# Side-chain swaps in a nanobody against a bacterial DUF4248 domain-containing protein

Target, DUF4248 domain-containing protein: MPDEDFKIRSYGFQELAQLYLPHIQPRSASIRLRAWIDRSPELSQKLENLGLLKGCRILTPEMVREIVKVVGKP

Starting nanobody, numbered sequentially along the chain: QVQLVESGGGSAQPGGSLRLSCAVSGSISRIYTMGWFRQAPGKQRELVARIRSFNDSTNYADSVKGRFTISRDNGWNTVYLQSNSLKPEDSAVYYCNVFGELAGTDDDEDYWGQGTQVTVSS

Structure prediction before any mutation:
């Protein structure tokens, strides 16, 4: 693995969204990442089971791993 | 069981172009991302470009943005890097990368090609 590749760790929701979408405003990036998650009911359910509630701004490493398995690495 | 074979490397003049290709074969059941990394002598390997199978969204290193374009075929059997306006600083070994799931497992892994040399004369 290259040293400069994406790493699984805790992220702010907006922080992760900006890694996926670095060229749009942070608020818009968050809206887009939420929409991608909502596109996958399976991912949405897994994240809810891991404790992701509406309004949560922090993603645990486990939540990040599940997002990456569906959406791919930023 | 998984093979990634790069092609299209070689020498170029400054301002020139090269098109890199990477053929993916073997028992991958799901591809999550494909990408290109590069490593120059004495430097760490760095991400150049990535494309995601979920929605075809992409990311580029700042140093190549506007000059390089990542793309893929319809079946996700090949990923390309169109490298335009080449600079001596782009000289490196370029590696194809696939992040995906091996058929018959639940394991997600990174798979790597052997690399192809790109040399841009100074």
């Amino acid at each position: 693995m290259p040293d400069e590749d994406f790493k699984i760790r805790s992220y702010g929701f907006q922080e992760l969204a900006q890694l996926y979408l670095p060229h749009i405003q942070p608020r818009s990036a968050s809206i887009r990442l939420r929409a991608w998650i909502d596109r996958s009911p399976e991912l949405s359910q897994k994240l809810e089971n891991l404790g992701l509630l509406k309004g949560c701004r922090i993603l645990t490493p486990e939540m990040v791993r599940e997002i990456v398995k569906v959406v791919g690495k930023p | 069981q998984v093979q990634l074979v790069e092609s299209g490397g070689g020498s170029a003049q400054p301002g020139g172009s090269l098109r890199l290709s990477c053929a993916v074969s073997g028992s991958i059941s799901r591809i999550y991302t494909m990408g290109w990394f590069r490593q120059a002598p004495g430097k760490q390997r760095e991400l150049v470009a990535r494309i995601r199978s979920f929605n075809d969204s992409t990311n580029y290193a700042d140093s190549v943005k506007g000059r390089f374009t990542i793309s893929r075929d319809n079946g996700w059997n090949t990923v390309y890097l169109q490298s335009n306006s080449l600079k001596p600083e782009d000289s490196a070994v370029y590696y194809c990368n696939v992040f995906g799931e091996l058929a018959g497992t639940d394991d997600d892994e990174d798979y790597w090609g052997q690399g192809t040399q790109v040399t841009v004369s100074s």

All structures and binding outcomes here are predictions from modeled interfaces, not measurements.

Step 1. Phe99Met, placed in the template (the best design so far, here the starting nanobody), shifts predicted binding very unfavorably. Phe99 in CDR3 rests against target Val68 and Lys73, whereas the methionine variant cannot be placed reliably. A flexible chain probably covers this surface less well than a flat ring.

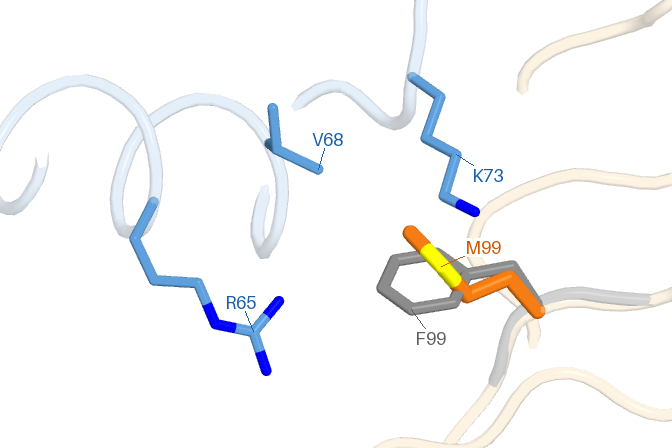
Phe99Met overlaid on the template's pose near target Arg65, Val68 and Lys73, with the old side chain gray, the new one orange and target residues blue. Here and below, any dashes link polar atoms that lie close in one sampled model; a bond that most other predictions lack is treated as absent in the text.

Step 2. With Tyr32Asp/Phe54Trp in the binder, predicted binding worsens greatly. Tyr32 in CDR1 lies against target Lys69, while Phe54 in CDR2 nestles among target Trp36, Arg39, Val70 and Val71. No dependable pose emerges, and either the lost ring at 32 or the larger ring at 54 could be responsible.

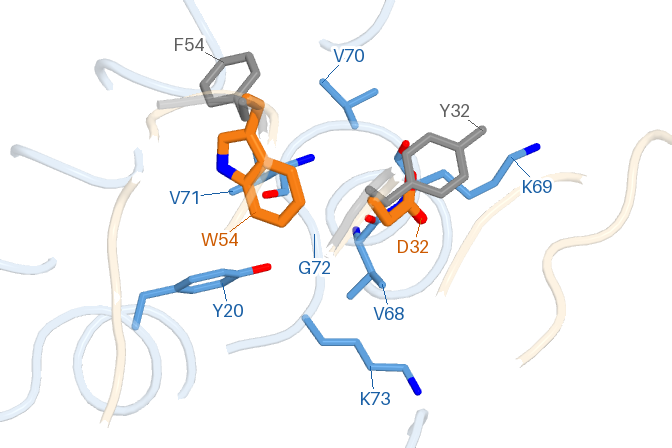
Tyr32Asp/Phe54Trp overlaid on the template's pose, with target Tyr20 and Val68 through Lys73.

Step 3. Variant Arg50Leu gives a large loss of predicted affinity. Arg50 in CDR2 forms a salt bridge with target Asp5, hydrogen-bonds to the target's Pro74 backbone and lies along target Lys73 despite their like charges. Leucine can supply neither polar interaction, which may explain why its placement is uncertain.

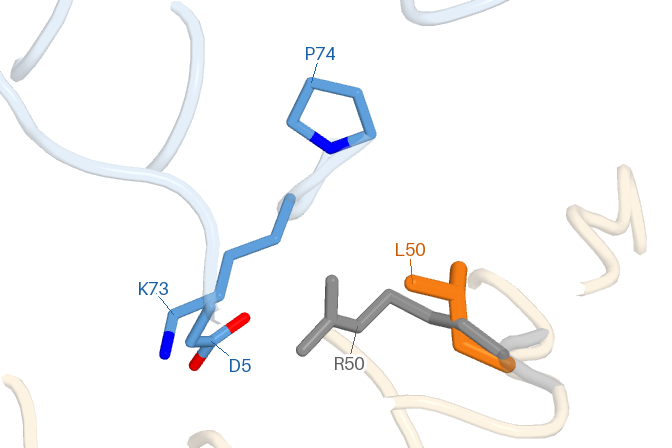
Arg50Leu overlaid on the template's pose, with target Asp5, Lys73 and Pro74.

Step 4. Tyr32Arg/Arg52Gly shifts predicted binding unfavorably and changes the pose. In the template, Arg52 of CDR2 contacts target Tyr20, Val71 and Gly72 and hydrogen-bonds to the Lys73 backbone. Gly52 makes no lasting contact, while Arg32 leaves target Lys69 and takes over at Tyr20, Val71 and the Lys73 backbone. This suggests that the site suits an arginine, though the rearrangement does not fully compensate.

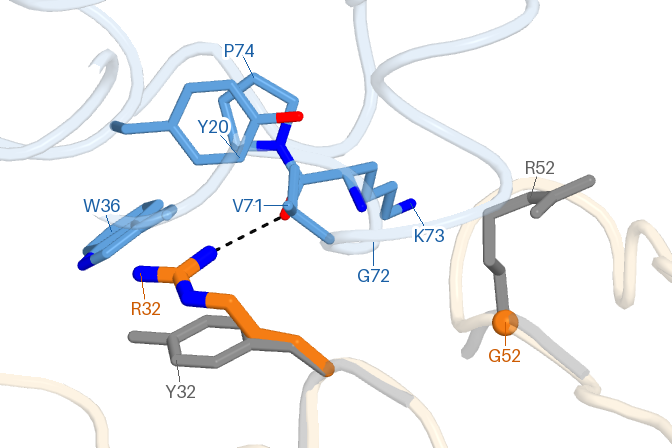
Tyr32Arg/Arg52Gly with the template overlaid on the new pose, near target Tyr20, Trp36 and Val71 through Pro74.

Step 5. With Thr33Ile, modeled binding is much worse. Thr33 in CDR1 sits against target Gly72 and Lys73, and the variant finds no convincing pose. A larger, wholly nonpolar side chain may be ill suited to the exposed backbone of this target loop.

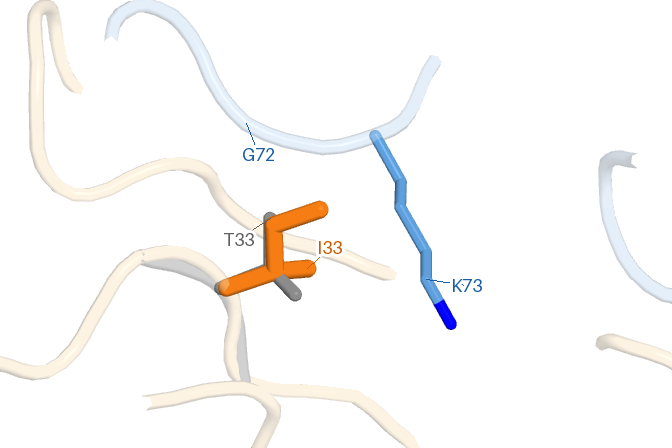
Thr33Ile overlaid on the template's pose, with target Gly72 and Lys73.

Step 6. Variant Tyr32Phe/Asp108Ala gains predicted affinity and becomes the template. Phe32 keeps the ring contact with target Lys69. In CDR3, Ala108 gives up aspartate's salt bridge to target Arg65 and only grazes Lys69, but the backbone of binder Asp106 now hydrogen-bonds to Lys69. Binder Thr33 trades its packing against target Gly72 and Lys73 for a hydrogen bond to the Lys73 backbone. The loops may settle more favorably, although neither swap can be credited alone.

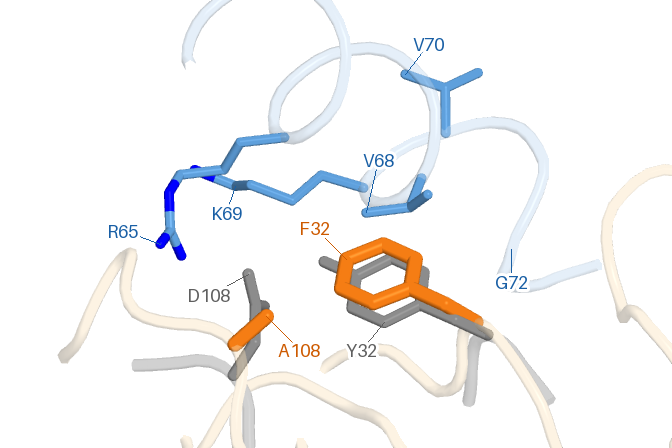
Tyr32Phe/Asp108Ala with target Arg65, Val68, Lys69, Val70 and Gly72.

Step 7. Phe99Glu, placed in the new template, shifts predicted binding sharply for the worse and leaves the pose unresolved. Glutamate could in principle pair with target Lys73, but it offers little to target Val68. As in step 1, the broad nonpolar ring seems to be what matters.

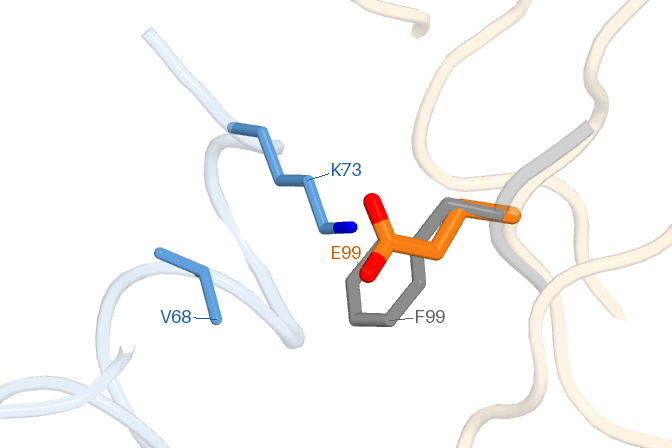
Phe99Glu overlaid on the template's pose, with target Val68 and Lys73.

Step 8. With Phe54Ile, the predicted verdict is much weaker binding. Phe54 contacts target Trp36, Arg39, Val70 and Val71, and its backbone hydrogen-bonds to Arg39. The isoleucine variant has no trustworthy pose, so hydrophobicity alone appears insufficient. An aromatic face probably fits better beside tryptophan and arginine.

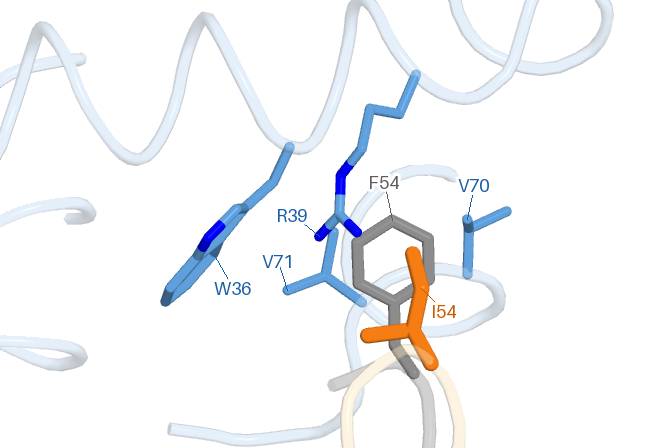
Phe54Ile with target Trp36, Arg39, Val70 and Val71.

Step 9. Variant Arg50Gly/Arg52Val loses heavily in predicted affinity and cannot be positioned with confidence. It removes the side chains that bridge to target Asp5, lie against Tyr20 and bond to the backbone of Lys73 and Pro74. Short, uncharged residues presumably cannot replace them, though each swap's share is unknown.

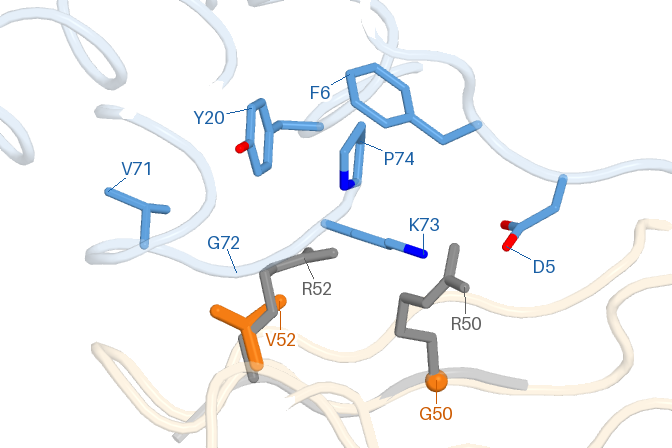
Arg50Gly/Arg52Val overlaid on the template's pose, with target Asp5, Phe6, Tyr20 and Val71 through Pro74.

Step 10. Arg50Lys shifts modeled binding strongly downward. Lys50 touches target Pro74 and keeps the hydrogen bond to its backbone, but loses the Asp5 salt bridge and the Lys73 contact. Binder Phe37 also leaves target Asp5, and the Phe54 backbone loses its bond to target Arg39. Charge alone seems inadequate: arginine's longer, forked side chain probably engages Asp5 and Pro74 at once.

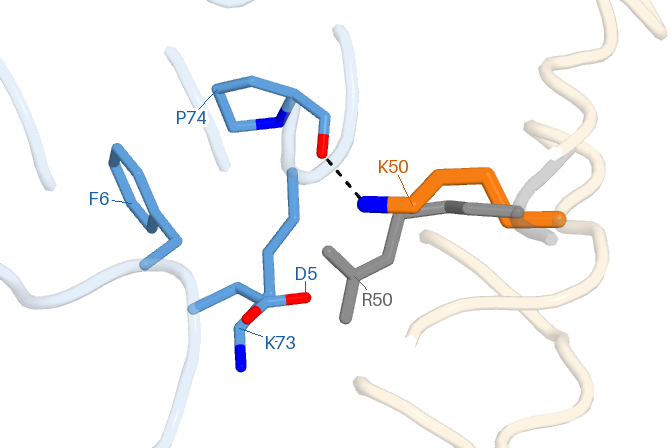
Arg50Lys with target Asp5, Phe6, Lys73 and Pro74.

Step 11. With Phe54Asn, predicted binding worsens markedly, and no reliable pose remains. A small polar amide is probably a poor replacement for the ring against target Trp36, Val70 and Val71.

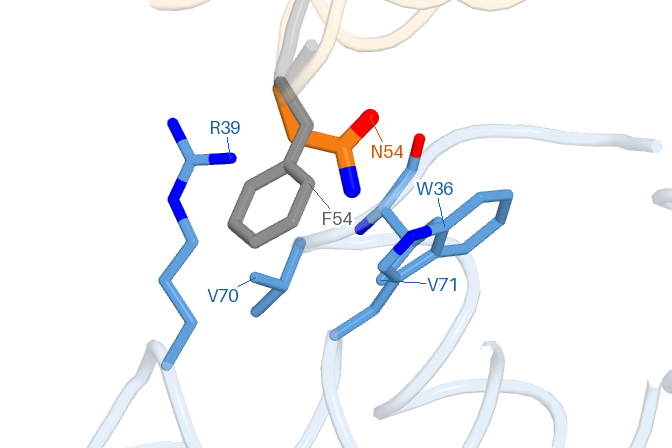
Phe54Asn overlaid on the template's pose, with target Trp36, Arg39, Val70 and Val71.

Step 12. Variant Ser57Ile brings a large predicted affinity loss, with an uncertain pose. Ser57 in CDR2 only brushes target Trp36, so its contacts do not explain the result. Crowding or a changed loop shape is possible.

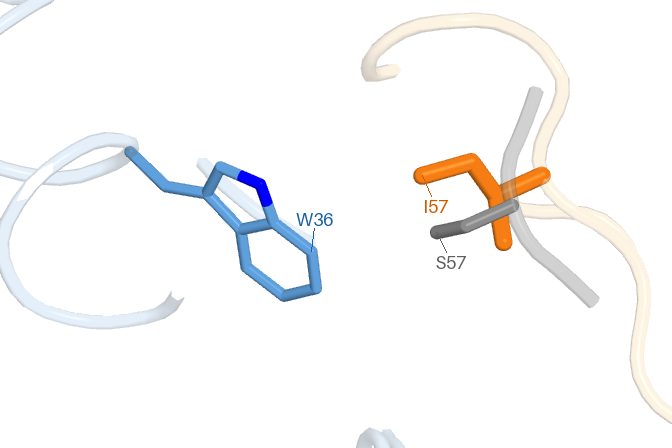
Ser57Ile with target Trp36.

Step 13. Phe32Trp/Phe54Val moves predicted binding far in the unfavorable direction, and the complex is poorly defined. The ring beside target Lys69 grows, while the ring among target Trp36, Arg39, Val70 and Val71 disappears. Steps 8 and 11 make Phe54Val a plausible cause, but Phe32Trp is not tested alone.

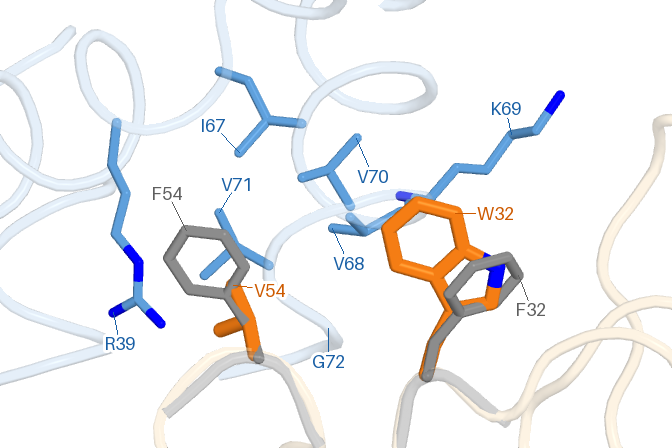
Phe32Trp/Phe54Val overlaid on the template's pose, with target Arg39 and Ile67 through Gly72.

Step 14. With Thr33Asn, predicted binding improves, and the swap is carried into the template. Asn33 keeps threonine's hydrogen bond to the target's Lys73 backbone and restores the contact with Gly72 lost in step 6. Unlike isoleucine, the amide seems to offer extra reach together with the polarity this loop favors.

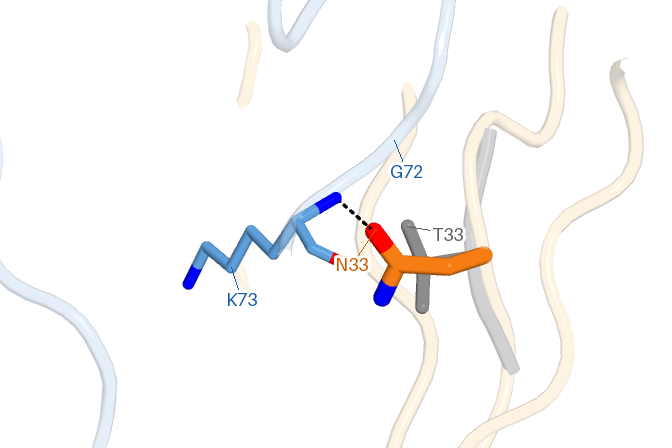
Thr33Asn with target Gly72 and Lys73.

Step 15. Variant Asn55Asp/Ala108Leu loses predicted affinity. In CDR2, Asp55 stays at the fringe of target Trp36 and Arg39, like the asparagine, and forms no salt bridge. Ala108 by now rests against target Lys69, and leucine extends that contact to Arg65, but binder Arg52 loses touch with target Gly72. The added bulk may nudge the binder out of place, although the swaps cannot be separated.

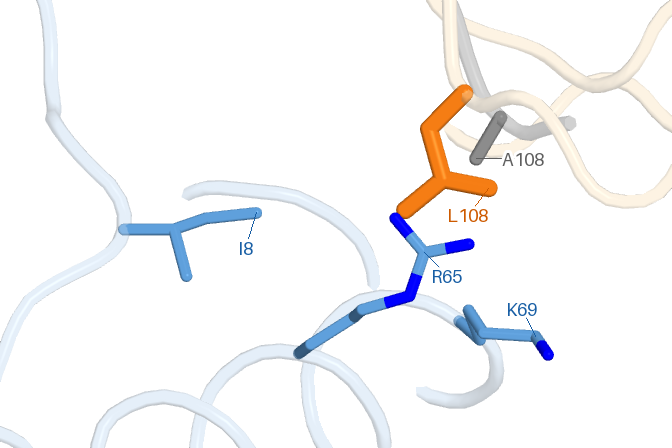
Ala108Leu with target Ile8, Arg65 and Lys69.

Step 16. Asp107Thr/Asp110Ile in CDR3 shifts predicted binding very unfavorably and yields no settled pose. Asp107 has no persistent target contact, whereas Asp110 forms a salt bridge with target Lys73 despite the nearby like charge of target Asp5. Losing that bridge is the likelier cause, though this remains an inference.

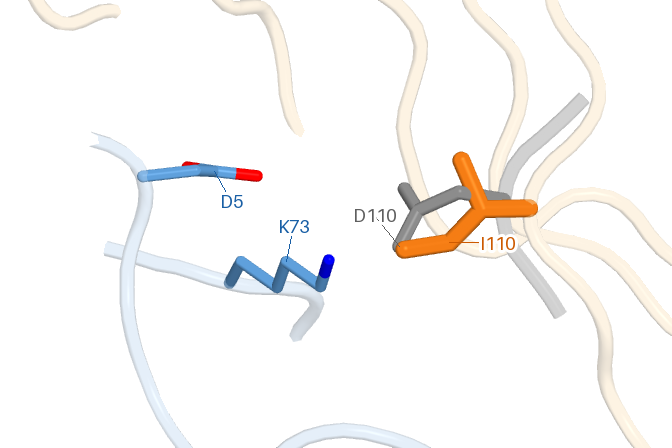
Asp110Ile overlaid on the template's pose, with target Asp5 and Lys73.

Step 17. With Arg52Leu, modeled binding is far worse and the pose is doubtful. Arg52 spans target Tyr20, Val71, Gly72 and Pro74 and hydrogen-bonds to the Lys73 backbone. Leucine, like glycine and valine, lacks the length and polar tip that probably make this possible.

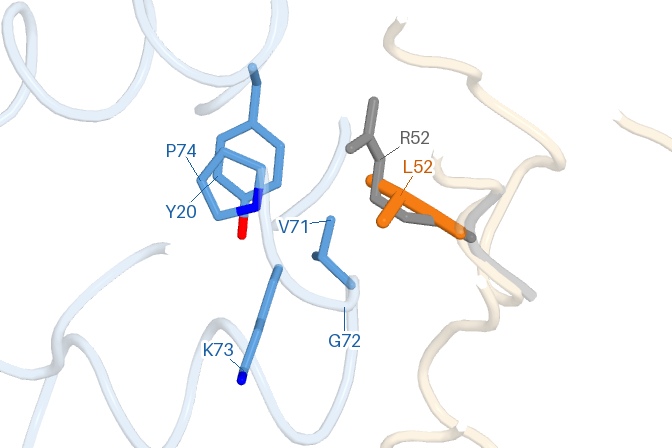
Arg52Leu overlaid on the template's pose, with target Tyr20 and Val71 through Pro74.

The best design overall is that of step 14, carrying Tyr32Phe/Thr33Asn/Asp108Ala. Its interface is modeled with confidence, and it is predicted to bind far better than the starting nanobody.

Final sequence: QVQLVESGGGSAQPGGSLRLSCAVSGSISRIFNMGWFRQAPGKQRELVARIRSFNDSTNYADSVKGRFTISRDNGWNTVYLQSNSLKPEDSAVYYCNVFGELAGTDDAEDYWGQGTQVTVSS

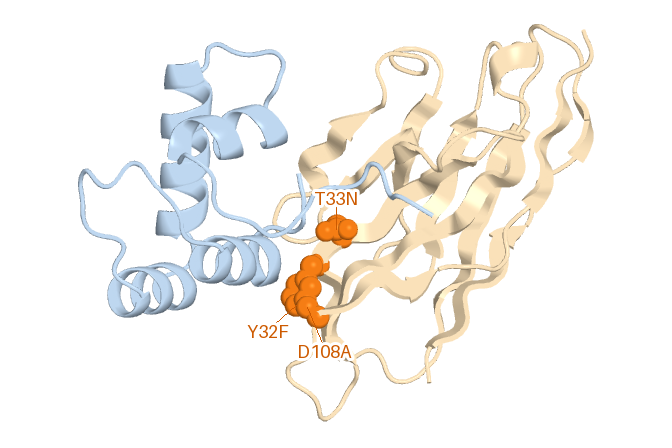
The final complex, with the target pale blue, the binder pale orange and side chains that differ from the start as orange spheres.

The predictions favor a binder that grips the target's C-terminal stretch, Val68 through Pro74, with rings on its nonpolar surfaces and hydrogen bonds to its exposed backbone. They favor phenylalanine at binder position 54, among target Trp36, Arg39, Val70 and Val71, and at 99, against target Val68 and Lys73. Arginine is preferred at 50, for target Asp5 and Pro74, and at 52, for target Tyr20 and the Lys73 backbone. Position 33 does best with asparagine beside target Gly72, and Asp110 appears worth keeping opposite target Lys73. Phe32 and Ala108, both against target Lys69, are supported only as a pair, and the salt bridge to target Arg65 proves dispensable in that model.

The predictions argue against giving up the ring at 54 or 99, replacing either arginine (even with lysine at 50), and placing isoleucine at 33 or 57.